Nanobody side chains at a helical surface of CbiX

The binder covers one side of a helix in the cobalamin biosynthesis protein CbiX, together with the loop that follows it. This surface mixes nonpolar leucine, alanine and proline with the long polar side chains of lysine and glutamine.

Target: MVKKAIILFSHGARDPRWKEPIINVQKLIQAQNPEMIVELAFLELMSPTLSECIEDIISKEIYQMTLVPIFFGQGGHIREDLPKLLAACSQKYPQMDLTVKPAVGEDLGVLQAIAKYCTDQ

Starting nanobody: QWQLVESGGGLVQAGGSLRLSCTASGFISSVDFIGWYRQTAGNEREWVAFINSDGNTTYADSVKGRFTISRDNAKNTVYLQMNSLKPEDTAVYYCAAQIWIRGKRYIYWGQGTPVTVSS

Computed backbone of the complex, before any changes:
Amino acid sequence: MVKKAIILFSHGARDPRWKEPIINVQKLIQAQNPEMIVELAFLELMSPTLSECIEDIISKEIYQMTLVPIFFGQGGHIREDLPKLLAACSQKYPQMDLTVKPAVGEDLGVLQAIAKYCTDQ
Amino acid sequence: QWQLVESGGGLVQAGGSLRLSCTASGFISSVDFIGWYRQTAGNEREWVAFINSDGNTTYADSVKGRFTISRDNAKNTVYLQMNSLKPEDTAVYYCAAQIWIRGKRYIYWGQGTPVTVSS
């Protein structure tokens, strides 16, 4: 059985509590998928960075990864920086099979859940 | 060390019912998740139902309305009531507890209890 990893990739913030909702997502995924590796990575201000996270996963001999960007909007630097970062990681680890999902803010199901939350009692 | 012991598996006809039990050596109210998973030959384990630390229950779509998970904290036991069983429910059923300590996940598995649903 080939081990796979999910990377929950987000911006990061100076306040360490910023990552707590992302940790809760991680826990929910692992409760339903107990044999899957789920890691957090950050663009800036928090550790680990994306490249540090990928290095750690590869050190465990896991080469199949899915990157899930935890972003609602895309600023210009995110739109430009993420592709460059991904290209560098792919060149450094050609054995890595990395799939990048659309950001969560692009998913209609996510947006519908947010809308429902706003109107529920 | 955490230990989990499942019981209640067996052979049952389609449409029948079984109740699985999982007794833990540690306090089940102290884990992040405890629940049931199942595995058919040649496949990965799939989740069935779990209870989180707040007592909220969650079910896989394939078992909603037919299975009920519950716990008895005094007996340190988690139950899975399985009704309206189908041949597709045939699997080895495992109890598991998941605990997060300082960012690290620990998972403890039972040995499994076989369930066979005959048509």
């Amino acid at each position: 059985m080939v081990k796979k990893a999910i990377i929950l990739f987000s911006h990061g913030a100076r306040d360490p509590r910023w990552k707590e909702p992302i940790i809760n997502v991680q826990k929910l995924i692992q409760a339903q998928n107990p044999e899957m590796i789920v890691e957090l990575a950050f663009l800036e201000l928090m550790s680990p960075t994306l490249s540090e996270c990928i290095e750690d996963i590869i050190s465990k001999e896991i080469y199949q990864m899915t990157l899930v960007p935890i972003f609602f909007g895309q600023g210009g630097h995110i739109r430009e920086d993420l592709p460059k970062l991904l290209a560098a990681c792919s060149q450094k680890y050609p054995q890595m099979d990395l799939t990048v999902k659309p950001a969560v803010g692009e998913d209609l199901g996510v947006l519908q859940a947010i809308a429902k939350y706003c109107t529920d009692q | 060390q955490w230990q989990l012991v499942e019981s209640g598996g067996g052979l049952v006809q389609a449409g029948g019912s079984l109740r699985l039990s999982c007794t833990a050596s540690g306090f089940i109210s102290s884990v992040d998740f405890i629940g049931w998973y199942r595995q058919t030959a040649g496949n990965e384990r799939e989740w069935v139902a779990f209870i989180n630390s707040d007592g909220n229950t969650t079910y896989a779509d394939s078992v909603k309305g037919r299975f009920t998970i519950s716990r008895d904290n005094a007996k340190n036991t988690v139950y899975l009531q399985m009704n309206s069983l189908k041949p597709e429910d045939t699997a080895v059923y495992y109890c598991a507890a998941q605990i997060w300590i300082r960012g690290k996940r620990y998972i403890y598995w039972g040995q499994g209890t076989p369930v066979t649903v005959s048509s």

At the start, binder Phe33 rests on target Lys27, Leu28 and Ala31, binder Asp32 pairs with that lysine, and CDR3 reaches from target Gln26 to Pro34. Every structure and outcome here comes from computational prediction, with no measurement of binding. Each design makes one swap in the template, the best binder so far, and is compared with it.

1. Flag on F33L: a large predicted loss of affinity. Phe33 in CDR1 spans target Lys27, Leu28 and Ala31, whereas the leucine design cannot be placed reliably. The smaller side chain probably covers too little of this patch.

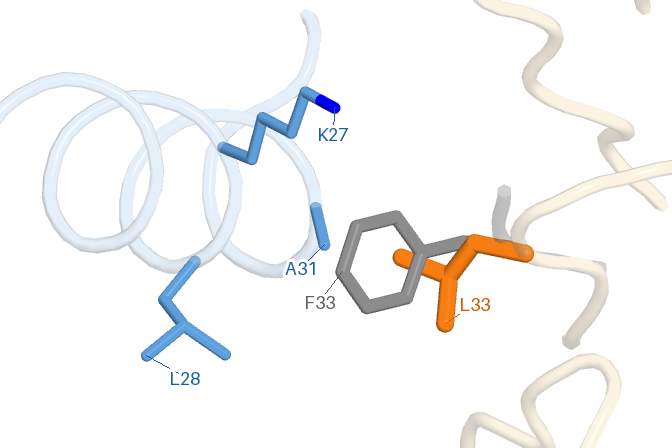
F33L laid onto the template's pose, with the old side chain gray, the new one orange and target Lys27, Leu28 and Ala31 blue. Each close-up shows one of several predicted models, with close polar atoms joined by dashes; some don't hold up in repeat predictions, and the text doesn't count them.

2. Q98V likely disfavors complex formation, by a wide computed margin. Gln98 in CDR3 hydrogen-bonds to the backbone of target Gln30. Short, branched valine cannot make that bond, though without a dependable structure we cannot separate shape from polarity.

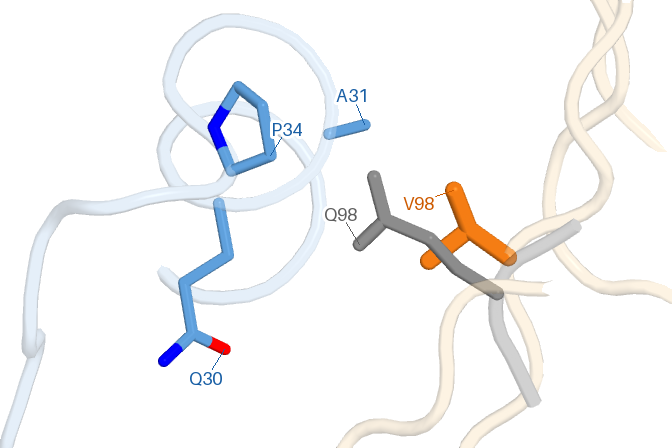
Q98V beside target Gln30, Ala31 and Pro34.

3. With R105K, the modelled association seems to deteriorate. Arg105 in CDR3 lies against target Gln30 and hydrogen-bonds to the Pro34 backbone. Lysine keeps the charge but leaves the docking uncertain, suggesting that charge alone does not replace arginine.

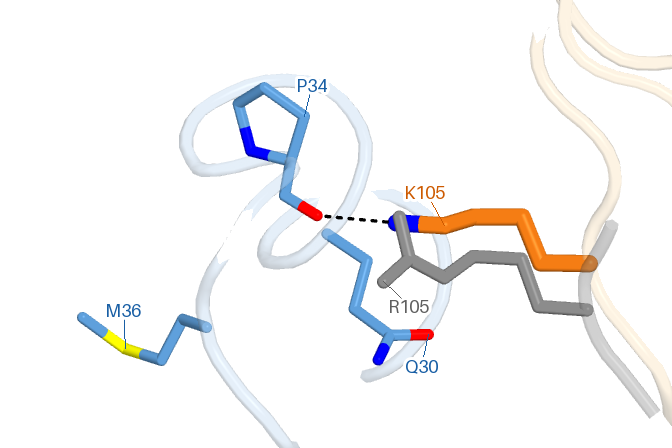
R105K beside target Gln30, Pro34 and Met36.

4. Flag on R105M: a steep drop in expected affinity. Methionine is long and flexible but lacks arginine's hydrogen-bond donors for the backbone of target Pro34. Its own contacts cannot be assigned with confidence.

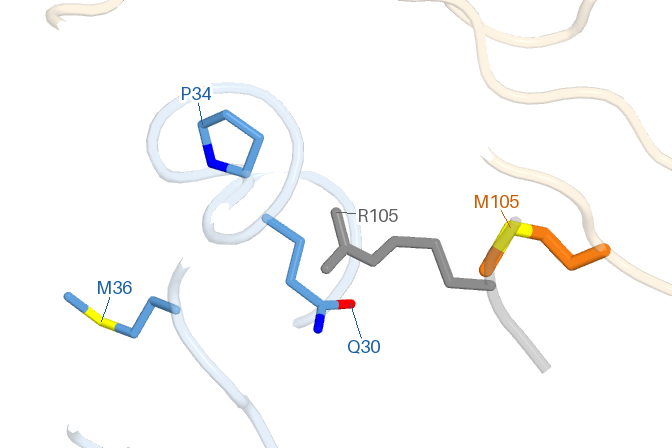
R105M laid onto the template's pose, near target Gln30, Pro34 and Met36.

5. D32N is predicted to disfavor complex formation strongly. Asp32 in CDR1 forms a salt bridge with target Lys27, and the asparagine design finds no convincing placement. Because size hardly changes, the missing charge is the likely cause.

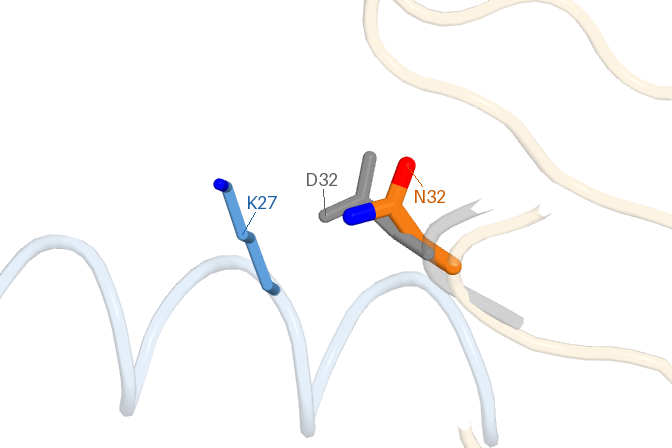
D32N beside target Lys27.

6. With W100F, the computed association seems to weaken. Trp100 in CDR3 lies across target Gln26, Lys27 and Gln30. The phenylalanine complex is poorly defined, perhaps because one ring cannot cover three long side chains.

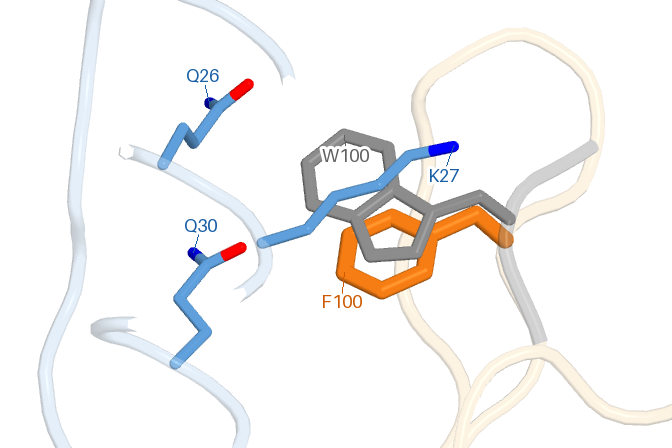
W100F beside target Gln26, Lys27 and Gln30.

7. Flag on D32E: possibly no effect on predicted affinity. Glutamate keeps the salt bridge to target Lys27 and also packs against it, while binder Trp100 loses touch with target Gln30. Charge appears to matter more than length here. The template keeps Asp32.

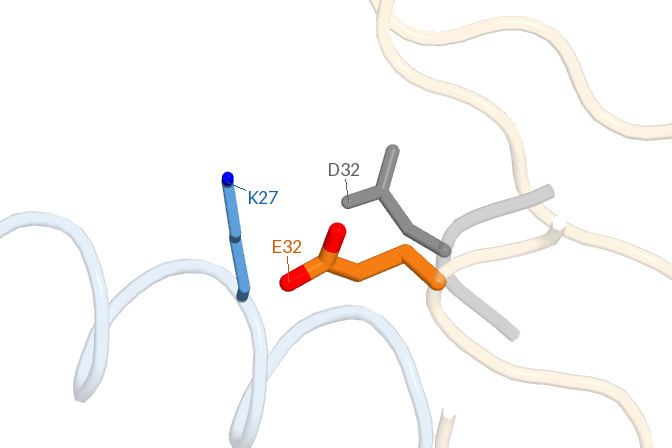
D32E beside target Lys27.

8. D32F likely works against the modelled complex. Phenylalanine cannot form the salt bridge with target Lys27, and no trustworthy arrangement emerges. This again suggests a preference for an acid, though it does not explain why asparagine costs more.

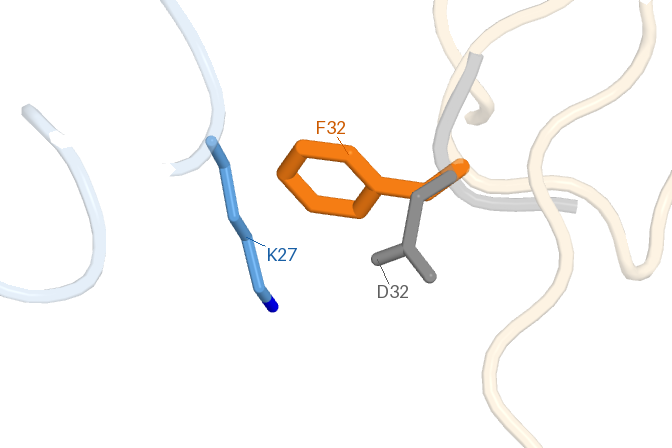
D32F laid onto the template's pose, near target Lys27.

9. With F50L, the predicted association seems to improve. Leucine in CDR2 touches target Ala31 and Gln32, as phenylalanine does, and binder Arg105 gains a hydrogen bond to the backbone of target Gln30. Less bulk may let the binder settle more closely. This design becomes the template.

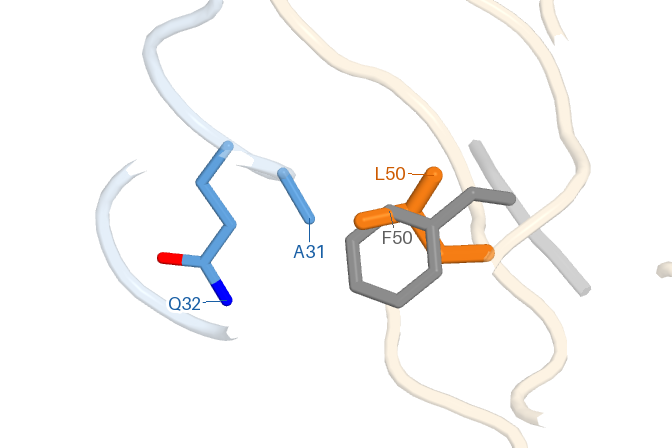
F50L beside target Ala31 and Gln32.

10. Flag on W100Q: a large computed affinity loss. In this template Trp100 leans on target Lys27 and Gln30, while the glutamine design has no clear binding mode. A flexible amide is presumably a poor substitute for the broad indole face.

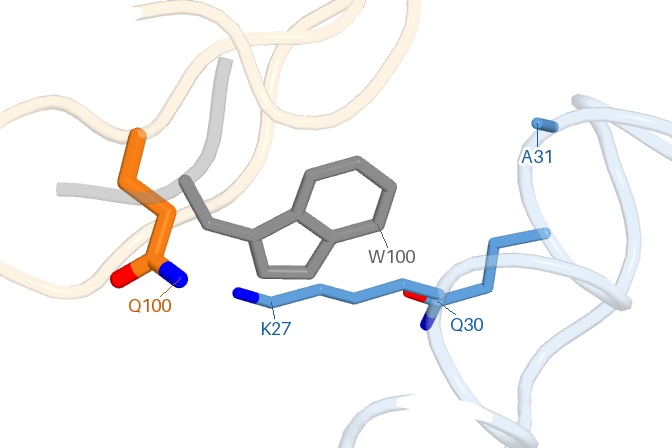
W100Q beside target Lys27, Gln30 and Ala31.

11. R105L is expected to leave complex formation about unaffected. Leucine stays against target Gln30 but gives up packing on Pro34 and the hydrogen bonds to both backbones. In possible compensation, binder Asp32 packs against target Lys27, and binder Gln98 bonds to that lysine's backbone and touches target Gln30. The swap is not kept.

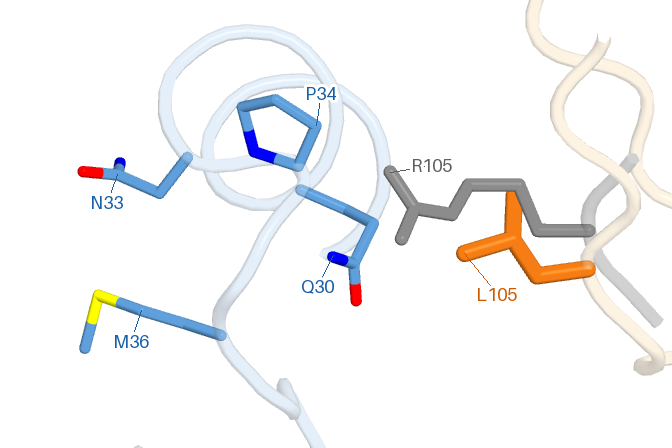
R105L beside target Gln30, Asn33, Pro34 and Met36.

12. With Q98L, the modelled association seems to hold. Here Gln98 both touches target Ala31 and hydrogen-bonds to its backbone, and leucine retains only the packing. The bond thus looks dispensable in this template, hinting that valine's problem in the earlier one is shape. Gln98 stays.

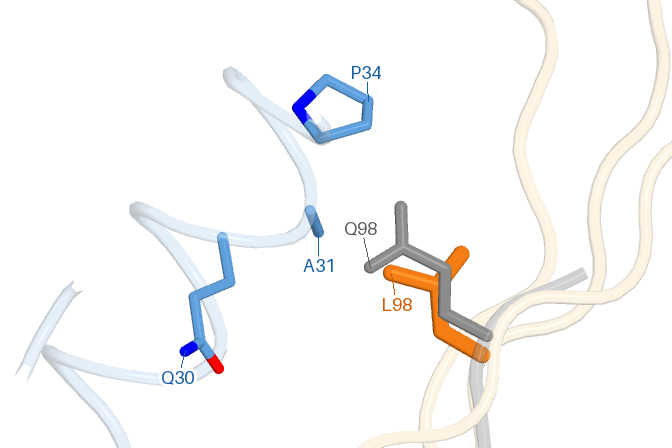
Q98L beside target Gln30, Ala31 and Pro34.

13. Flag on R105P: a large predicted affinity gain. Of arginine's contacts, proline retains only the packing on target Gln30. Binder Asp32 gains packing on target Lys27, and binder Gln98 adds a bond to that lysine's backbone and contact with target Gln30. Leucine produces the same changes, so contacts alone do not explain the gain. Proline may stiffen CDR3 in a suitable shape. This design becomes the template.

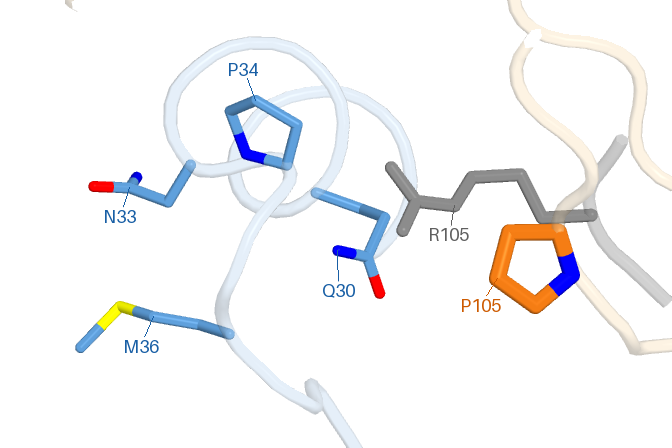
R105P beside target Gln30, Asn33, Pro34 and Met36.

14. L50R likely disfavors complex formation, and the computed penalty is severe. Leu50 fits against target Ala31 and Gln32, whereas arginine leaves the binder's position unresolved. A long, charged side chain is probably hard to bury there.

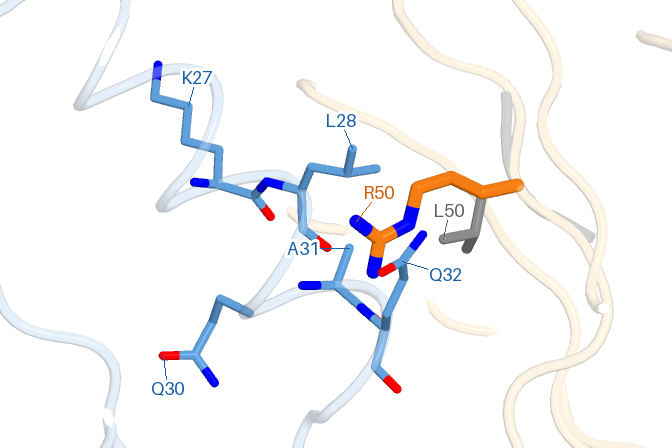
L50R laid onto the template's pose, near target Lys27, Leu28, Gln30, Ala31 and Gln32.

15. With T58Y, the predicted association seems to improve. Thr58 in CDR2 only grazes target Leu28 and Gln32, but tyrosine reaches far enough to pack against Leu28. The added nonpolar contact plausibly accounts for the gain, and Tyr58 joins the template.

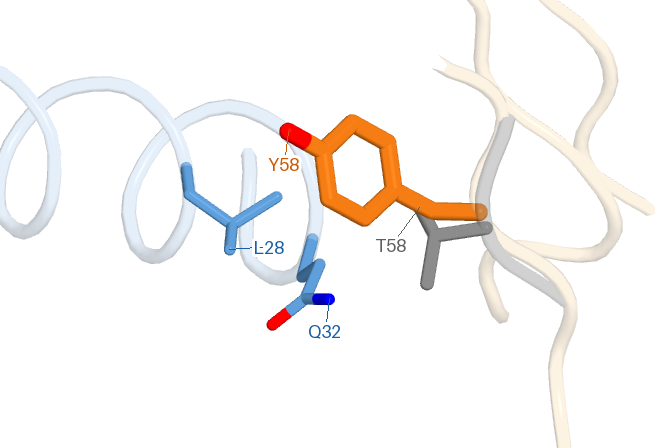
T58Y beside target Leu28 and Gln32.

16. Flag on I107Y: little change in expected affinity. Tyrosine preserves this CDR3 position's contact with target Pro34 and hydrogen-bonds to both the backbone and side chain of target Gln30. However, binder Gln98 loses its packing on Gln30 and its bonds to the target backbone at Lys27 and Ala31. Gains and losses seem to cancel, and Ile107 stays.

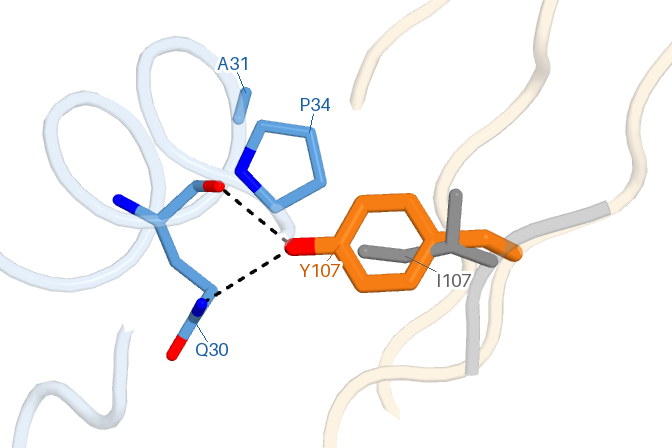
I107Y beside target Gln30, Ala31 and Pro34.

17. Q98Y is predicted to disfavor complex formation. Tyrosine trades backbone hydrogen bonds at target Lys27 and Ala31 for one at Gln30, and extends its packing to Pro34. Binder Leu50 parts from target Gln32, and binder Ile107 from target Pro34, as though the ring shifts the interface. The template is unchanged.

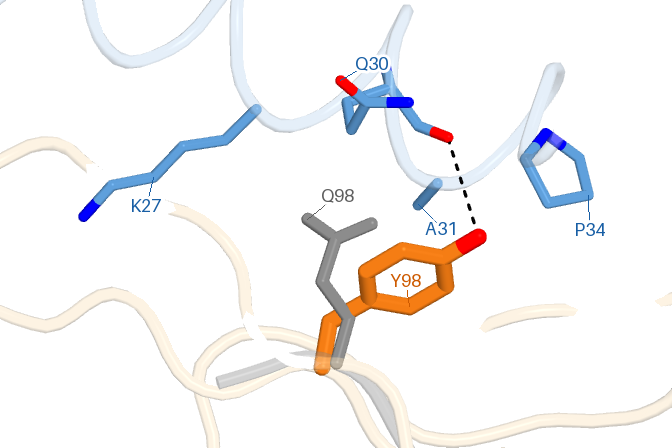
Q98Y beside target Lys27, Gln30, Ala31 and Pro34.

18. With L50F, the computed association seems to deteriorate. The restored phenylalanine touches target Leu28 as well as Ala31 and Gln32, but binder Gln98 loses both hydrogen bonds to the target backbone. As in design 9, leucine is preferred, perhaps because extra bulk disturbs contacts elsewhere.

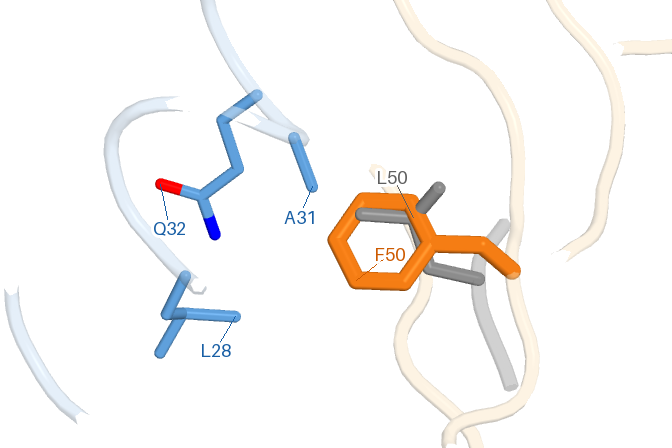
L50F beside target Leu28, Ala31 and Gln32.

19. Flag on W100E: a large modelled affinity loss. Glutamate touches target Lys27 and forms a salt bridge with it, but abandons Gln26 and Gln30. Binder Glu44 and Arg45 pick up target Glu35, the arginine through another salt bridge. Meanwhile binder Phe33, Leu50 and Tyr58 lose target Lys27, Gln32 and Leu28, respectively. The new charge pairs apparently cannot repay the lost packing.

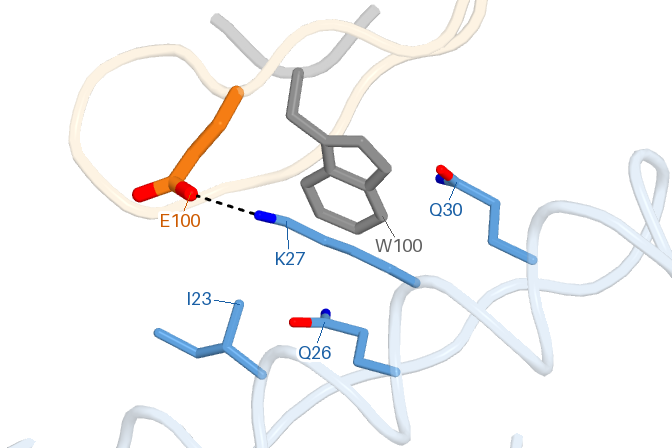
W100E beside target Ile23, Gln26, Lys27 and Gln30.

The best design overall carries F50L, T58Y and R105P. It is predicted to bind far better than the start, and its interface is modelled with confidence.

Final nanobody: QWQLVESGGGLVQAGGSLRLSCTASGFISSVDFIGWYRQTAGNEREWVALINSDGNTYYADSVKGRFTISRDNAKNTVYLQMNSLKPEDTAVYYCAAQIWIRGKPYIYWGQGTPVTVSS

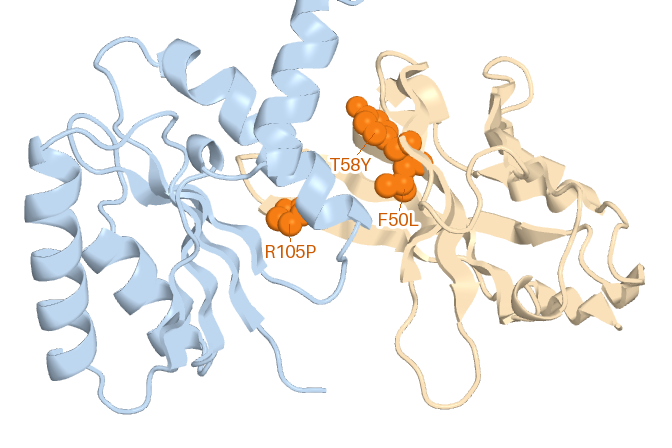
The whole final complex, with the target pale blue, the binder pale orange and the side chains that differ from the start as orange spheres.

The predictions favor a binder that lays broad aromatic side chains on the helix: Phe33 over target Lys27, Leu28 and Ala31, and Trp100 over target Gln26, Lys27 and Gln30. They also favor an acid at binder position 32, either aspartate or glutamate, to pair with target Lys27.

Around this core, the preferred binder has a moderately sized leucine at 50, a tyrosine at 58 that reaches target Leu28, and proline at 105. Glutamine at 98 bonds to the target backbone, although leucine is tolerated in the template where it is tried. Binder Tyr37, Ile107 and Trp109 gather around target Pro34.

The predictions argue against shrinking the aromatics at binder positions 33 and 100, removing the charge at 32, placing arginine or phenylalanine at 50, and using valine or tyrosine at 98. Lysine and methionine are poor substitutes at 105. A new hydrogen bond or salt bridge should always be weighed against the contacts it displaces.